Biochemist: The target is a DUF86 domain-containing protein from Inhella: MKGTPHSVDEVLRHMLEAADEIIAFVQGMDAKAFEADRKTRNAAVRSLEVIGEAARNLQRHHPEFVELHPNLPLRAAAGMRNALIHGYFEVDWPQVWTTVVRDIPALRRQVQALLVSRA

The starting nanobody is: DVQLVESGGGLVQPGGSLRLSCAASESISSFFLSAWYRQGPGEQRELVAVITDDGSTDYADSVKGRFTISRDNAKNMVYLLMSNLRPEDTAVYYCNRGLFGPWGQGTQVTVSS

Predicted starting complex, target first:
């Protein structure tokens, strides 16, 4: 017997939680402070990996949901996780900063709206 | 201030091919991903293809088998090779290195007989 995969709503809530963590981690910082703060930047990378894994989970277990939401960049978020895991030797910290201050709040808004609309 | 510049669009007949180019103002060898998006008239912008820094690729179902994303780190370029083009591929195409904007001007692809 195979285990039951997490529901779409469970995965979206995990994604939302990770996005909220990132936003809190970097609040009040600028790019220079973020790049210099190894603790904060490593915590942000870990939460980005959680978001990417959630996106990969949706693609693998909920393909019909993914097809219904082409404007939700799940394939790109899963690619982000793969790059962060495999890019151990040279992380592009300016790109991580742009992701956390621009893309993550936008993703959070989309995920929150989906959770509300599905309730 | 322009960071990514798309080019290579144009008018083609159905079944034709085009190669889109994305010139980056910074090195792409350290990008964790690069992507192509497109937006047709009156439509939402959609992801078309993604390539990660390890060379892994993924594609929207509507373009699988017809489009190929690639990168050339030495030239600081990302490419989208489009084959067997259809009228529904008509759109403005954008490259990006993140999940969402910022967006440039894009490059128009028009597929019509």
């Amino acid at each position: 017997m195979k285990g039951t995969p997490h529901s779409v709503d469970e995965v979206l809530r995990h994604m939302l939680e990770a996005a909220d963590e990132i936003i809190a981690f970097v609040q009040g910082m600028d790019a220079k402070a973020f790049e210099a703060d190894r603790k904060t930047r490593n915590a942000a990378v870990r939460s980005l990996e959680v978001i990417g894994e959630a996106a990969r989970n949706l693609q693998r277990h909920h393909p019909e949901f993914v097809e219904l939401h082409p404007n939700l960049p799940l394939r790109a978020a899963a690619g982000m996780r793969n790059a962060l895991i495999h890019g151990y030797f040279e992380v592009d910290w300016p790109q991580v900063w742009t992701t956390v201050v621009r893309d993550i709040p936008a993703l959070r808004r989309q995920v929150q709206a989906l959770l509300v609309s599905r309730a | 201030d322009v960071q990514l510049v798309e080019s290579g669009g144009g008018l083609v007949q159905p079944g034709g091919s085009l190669r889109l180019s994305c010139a980056a103002s910074e090195s792409i060898s350290s990008f964790f991903l690069s992507a192509w998006y497109r937006q047709g008239p009156g439509e939402q912008r959609e992801l078309v293809a993604v390539i990660t820094d390890d060379g892994s690729t993924d594609y929207a179902d509507s373009v699988k088998g017809r489009f190929t994303i690639s990168r050339d780190n030495a030239k600081n370029m990302v490419y989208l090779l489009m084959s067997n083009l259809r009228p529904e591929d008509t759109a403005v195409y954008y490259c990006n290195r993140g999940l969402f904007g910022p967006w440039g001007q894009g490059t128009q692809v028009t597929v019509s007989s």

Structural biologist: Every structure and binding effect here is computed rather than measured.

Biochemist: Positions are the nanobody's, numbered sequentially; names like Q95 are the target's. In CDR3, arginine 97 makes a backbone hydrogen bond with Q95, and glycine 101 grazes R102 and D103. How would you categorise R to Y at position 97 with G to S at 101?

Structural biologist: Affinity-reducing, by prediction. No reliable pose emerges, so the cause is unclear.

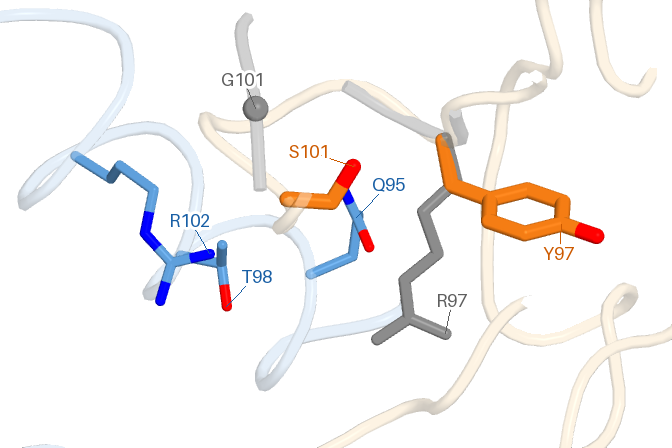
R to Y at 97 and G to S at 101 on the incumbent's pose, with old side chains gray, new ones orange, and target Q95, T98 and R102 blue. In every panel, a dashed line is a polar contact in that particular model; the text counts only contacts that most of the models share.

Biochemist: CDR3's glycine 98 brushes D103, while phenylalanine 100 packs against P73, D103, A106, L107 and Q110. True or false: G to N at position 98 with F to K at 100 strengthens binding.

Structural biologist: False; predicted binding weakens. The pose is uncertain, but lysine's charge may suit that largely nonpolar patch poorly.

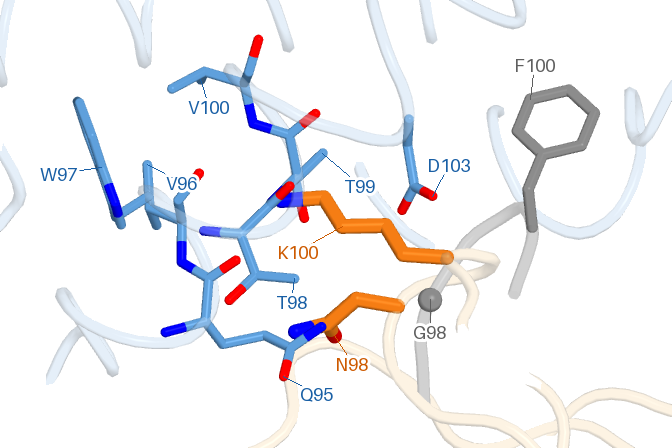
G to N at 98 and F to K at 100, overlaid near Q95, T99 and D103.

Biochemist: Is R to S at position 97, the Q95 partner, an improvement on its own?

Structural biologist: No, a predicted regression, without a dependable pose. Arginine may help position the loop in this design.

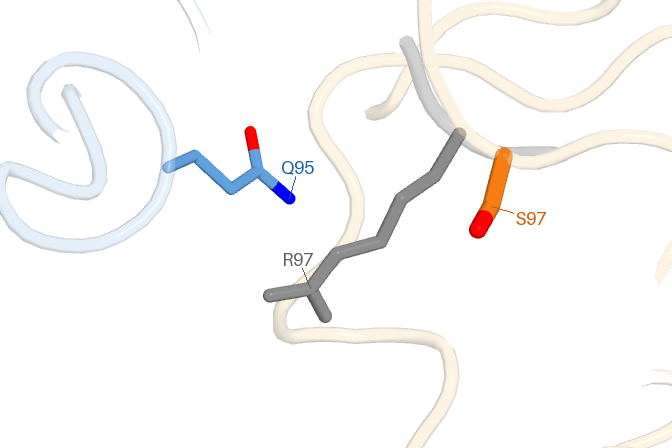
R to S at 97, with Q95.

Biochemist: CDR2's threonine 52 rests on G79. True or false: T to R at position 52, with F to L at 100 on the P73 patch, boosts affinity.

Structural biologist: False; computed affinity falls. Placement is unresolved, though leucine may underfill that patch.

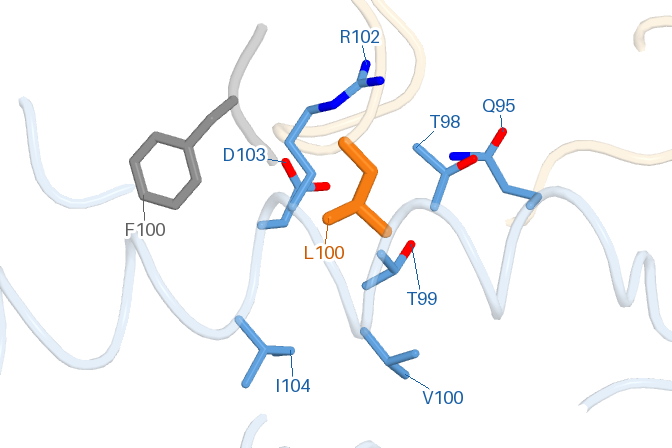
F to L at 100, overlaid near T99, R102 and D103.

Biochemist: CDR1's phenylalanine 31 only grazes D92. Would F to D at position 31 hurt the grip?

Structural biologist: Yes, it is expected to. No clear pose forms; repulsion from D92 is one possible cause.

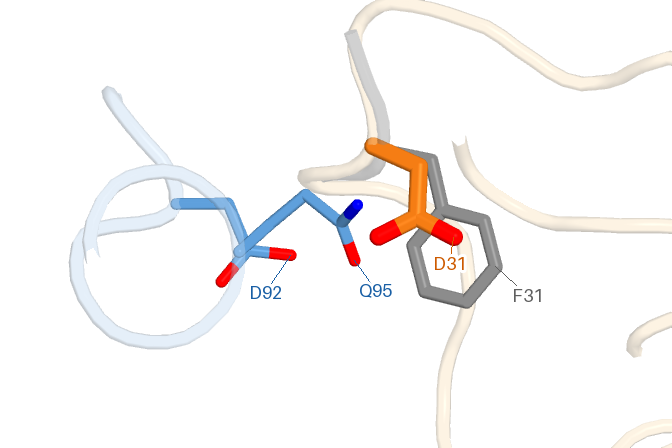
F to D at 31, overlaid near D92 and Q95.

Biochemist: CDR1's phenylalanine 32 lies against M80, Q95 and T99. Gain, loss or no change from F to S at position 32, plus CDR3's F to Q at 100 and G to Q at 101?

Structural biologist: A predicted loss, with uncertain docking. Removing two aromatic rings probably costs nonpolar packing.

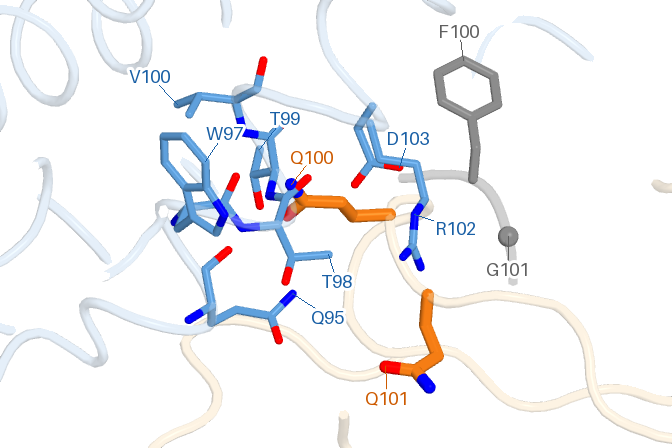
F to Q at 100 and G to Q at 101, overlaid near T99, R102 and D103.

Biochemist: CDR2's tyrosine 59 skims R75; CDR3's leucine 99 contacts A76, A77 and D103. Categorise Y to F at position 59 with L to G at 99.

Structural biologist: Affinity-reducing, as modelled. The pose is unsettled, but glycine presumably cannot replace leucine's packing.

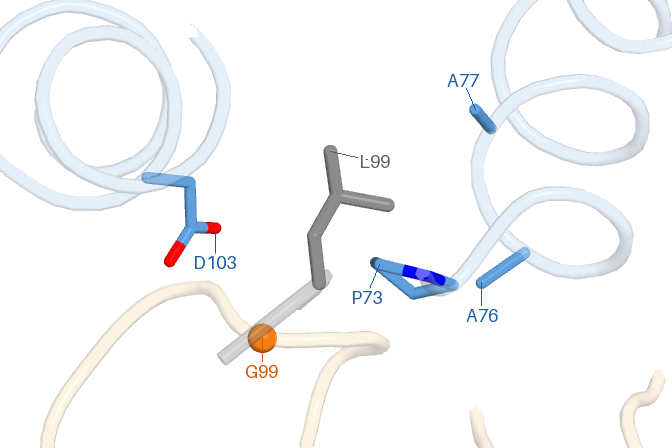
L to G at 99, overlaid near P73, A76, A77 and D103.

Biochemist: True or false: changing only that leucine, L to S at position 99, strengthens binding.

Structural biologist: False; predicted binding weakens, with no trustworthy pose. Serine is probably too small and polar for the target's alanine pair.

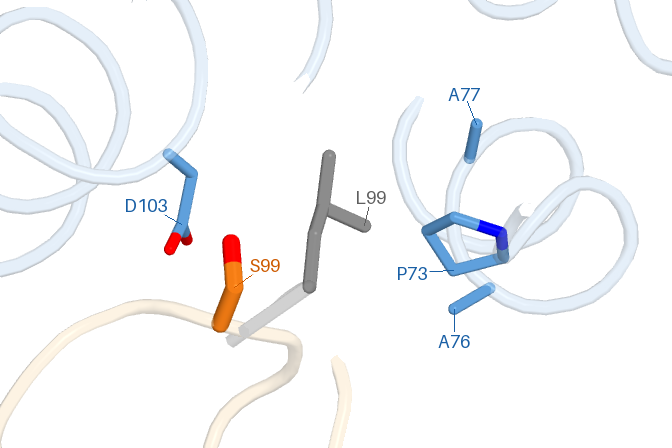
L to S at 99, overlaid near P73, A76, A77 and D103.

Biochemist: Beside Q95 and D103 again, is R to Y at position 97 with G to Y at 98 an improvement?

Structural biologist: No, a computed regression. The geometry is doubtful, but adjacent rings might crowd CDR3.

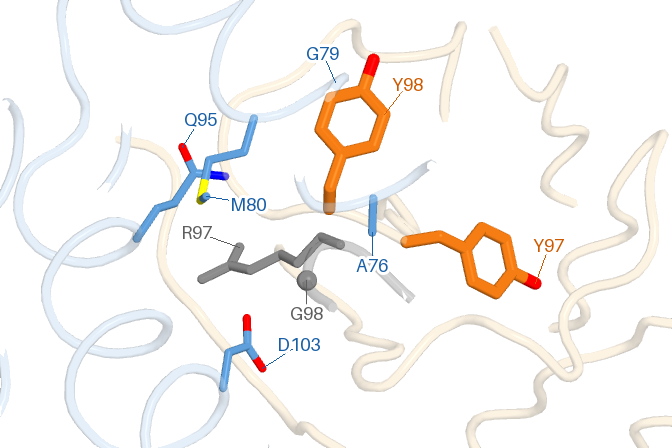
R to Y at 97 and G to Y at 98, with M80, Q95 and D103.

Biochemist: In CDR2, threonine 52 meets G79 and aspartate 54 hydrogen-bonds to H86. True or false: T to F at position 52 with D to G at 54 boosts affinity.

Structural biologist: True, predicted affinity rises, and this variant becomes the incumbent. Phenylalanine covers A76 and G79, glycine makes no lasting contact, and leucine 33 loses its packing against A76 and M80. A ring lying over small helix residues plausibly outweighs the losses, though neither mutation is isolated.

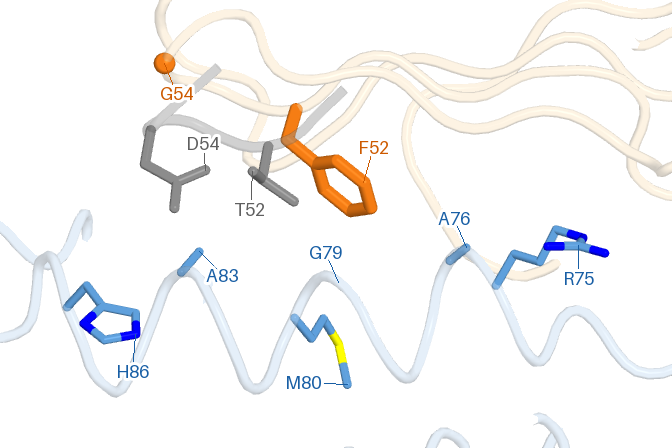
T to F at 52 and D to G at 54, with A76, G79 and H86.

Biochemist: Now CDR1's serine 30 grazes Q95, leucine 33 grazes A76, and CDR2's aspartate 53 lacks a steady partner. Would S to G at position 30, L to S at 33 and D to N at 53 hurt?

Structural biologist: Yes, greatly, by prediction. No reliable pose remains, and those slight contacts don't explain the drop.

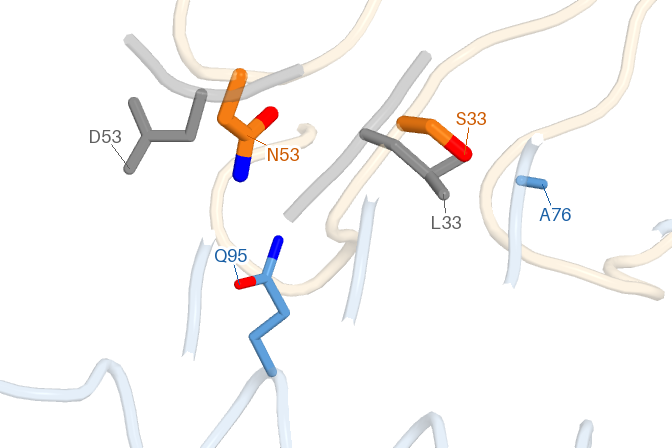
L to S at 33 and D to N at 53, with A76 and Q95.

Biochemist: Phenylalanine 32 now sits against M80, A83, L84 and Q95; CDR3's asparagine 96 brushes R102. Gain, loss or no change from F to A at position 32 with N to P at 96?

Structural biologist: A large predicted loss, with placement unresolved. Alanine may leave a gap, or proline may distort CDR3.

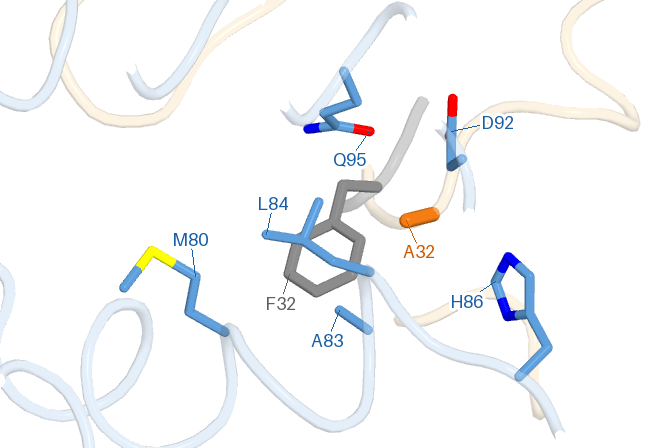
F to A at 32, with M80, A83, L84 and Q95.

Biochemist: Tyrosine 59 now has a backbone hydrogen bond with R75. Categorise Y to F at position 59, with S to R at 30 beside Q95 and F to V at 32 on the M80 patch.

Structural biologist: Affinity-enhancing, as computed, and all three carry forward. Valine holds A83 and L84, arginine skims P94, Q95 and T98, and phenylalanine 59 just reaches R75. A smaller nonpolar residue apparently suffices at 32, but the contacts don't explain the gain.

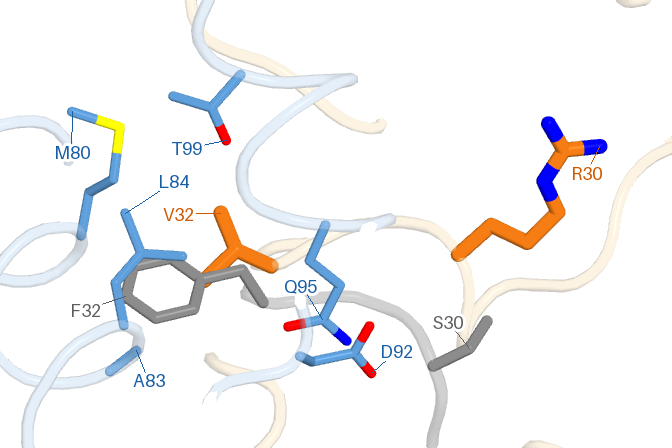
F to V at 32 and S to R at 30, with A83, L84 and Q95.

Biochemist: Aspartate 53 now hydrogen-bonds to Q95, close to like-charged D92, and leucine 99 contacts P73, A76, A77 and D103. True or false: D to S at position 53, L to R at 99 and V to N at 32, against A83 and L84, strengthen binding.

Structural biologist: False; predicted binding is far weaker, without a clear pose. Polar groups probably suit both nonpolar sites badly.

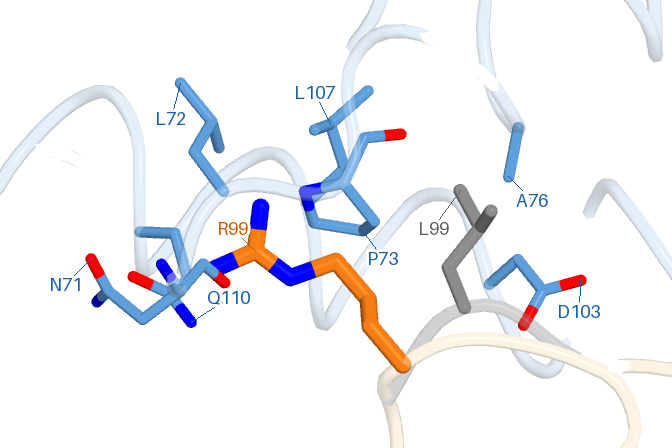
L to R at 99, overlaid near P73, A76 and D103.

Biochemist: Phenylalanine 31 now rests on T98 and R102, and phenylalanine 100 on L72, P73, A106, L107 and Q110. Is F to I at position 31 with F to L at 100 an improvement?

Structural biologist: No, a large predicted regression. Isoleucine merely brushes Q95, and leucine misses L72 and L107. Framework position 47 gains R75, but 29 loses its Q95 bond and 99 loses A77. The smaller side chains seem to lack the rings' reach.

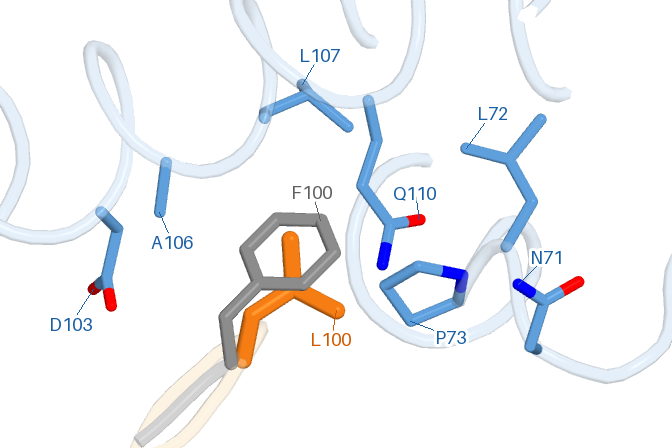
F to L at 100, with L72, P73, A106, L107 and Q110.

Biochemist: Leucine 33 lightly touches A76 and M80. True or false: L to I at position 33, with F to Y at 31 against T98 and R102, boosts affinity.

Structural biologist: False; computed affinity falls sharply, and docking is uncertain. The added hydroxyl or altered branching may fit poorly.

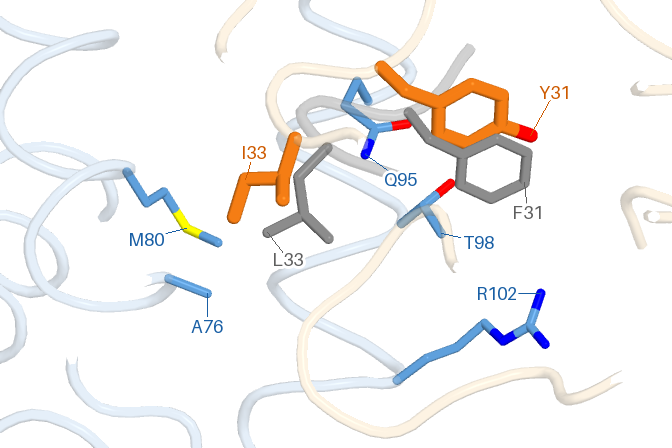
F to Y at 31 and L to I at 33, with A76, M80, T98 and R102.

Biochemist: Arginine 97 now has no steady target partner. Would R to S at position 97 hurt this incumbent?

Structural biologist: No, predicted binding improves, so serine stays. It only grazes R102. This mutation hurt earlier; perhaps, with the Q95 bond already gone, arginine is just unhelpful bulk and charge near R102.

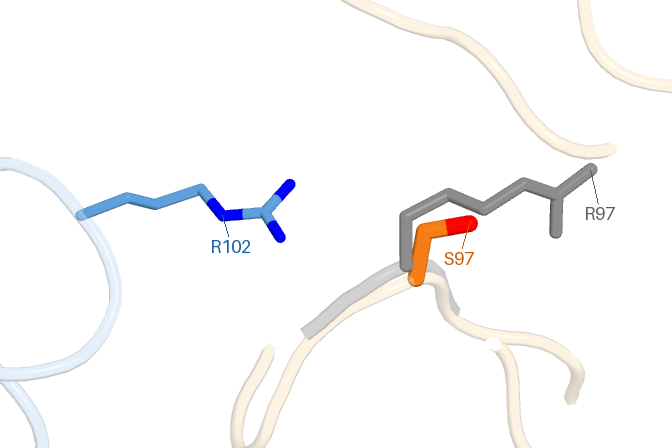
R to S at 97, with R102.

Biochemist: CDR1's serine 29 has a backbone bond with Q95, phenylalanine 52 covers A76, G79, M80 and A83, and leucine 99 now also reaches M80. Gain, loss or no change from S to V at position 29, F to L at 52 and L to V at 99?

Structural biologist: A large predicted loss, with no dependable pose. Shrinking two side chains against the same helix may loosen the packing.

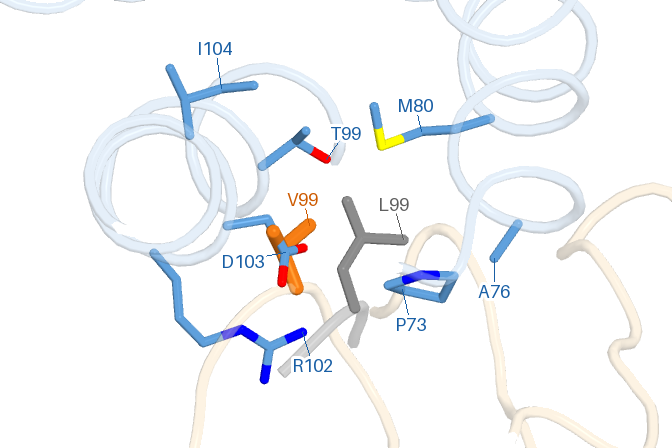
L to V at 99, overlaid near P73, A76, M80 and D103.

Biochemist: Phenylalanine 59 has a backbone bond with R75, and serine 97 grazes R102. Categorise F to D at position 59 with S to T at 97.

Structural biologist: Affinity-enhancing, by prediction, and both stay. Aspartate keeps the R75 backbone bond, threonine makes backbone and side-chain hydrogen bonds with R102, and position 31 gains a backbone bond with Q95. The new bonds may help, as may negative charge near R75.

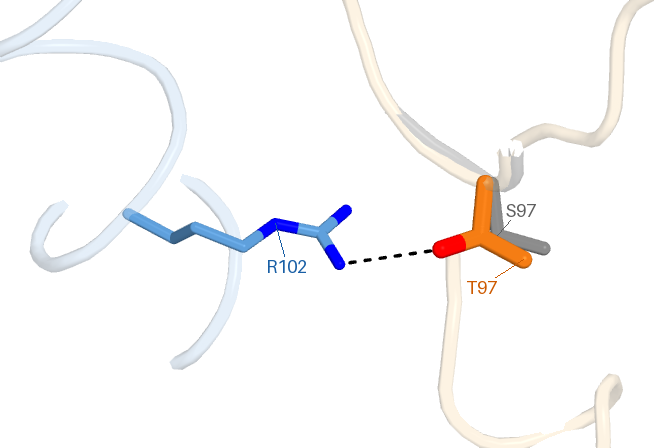
S to T at 97, with R102.

Biochemist: Which design is best overall?

Structural biologist: That variant, predicted to bind far better than the start. It carries arginine 30, valine 32, phenylalanine 52, glycine 54, aspartate 59 and threonine 97: DVQLVESGGGLVQPGGSLRLSCAASESISRFVLSAWYRQGPGEQRELVAVIFDGGSTDDADSVKGRFTISRDNAKNMVYLLMSNLRPEDTAVYYCNTGLFGPWGQGTQVTVSS

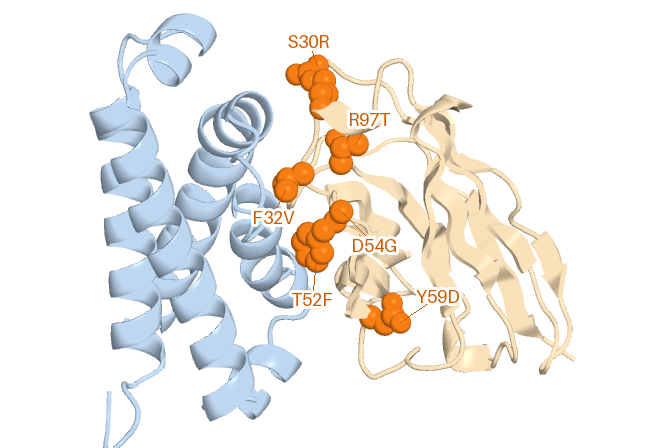
The final complex, with the target pale blue, the binder pale orange and changed side chains as orange spheres.

Biochemist: What does this target want from a binder?

Structural biologist: The predictions favor nonpolar packing on its helices: leucine 99 against A76 and A77, phenylalanine 100 against P73, A106 and L107, phenylalanine 52 over G79 and M80, and valine 32 against A83 and L84. Phenylalanine 31 adds packing against T98 and R102.

Around that core, they favor polar partners: aspartates 58 and 61 forming salt bridges with R75, threonine 97 bonding to R102, and aspartate 53 and the CDR1 backbone bonding to Q95.

They disfavor small or polar replacements at 99 and giving up phenylalanine at 31 or 100, even for similar residues. Most of these preferences are inferred from combined mutations or contacts alone, and position 97 shows that one mutation's predicted effect can reverse as its surroundings change.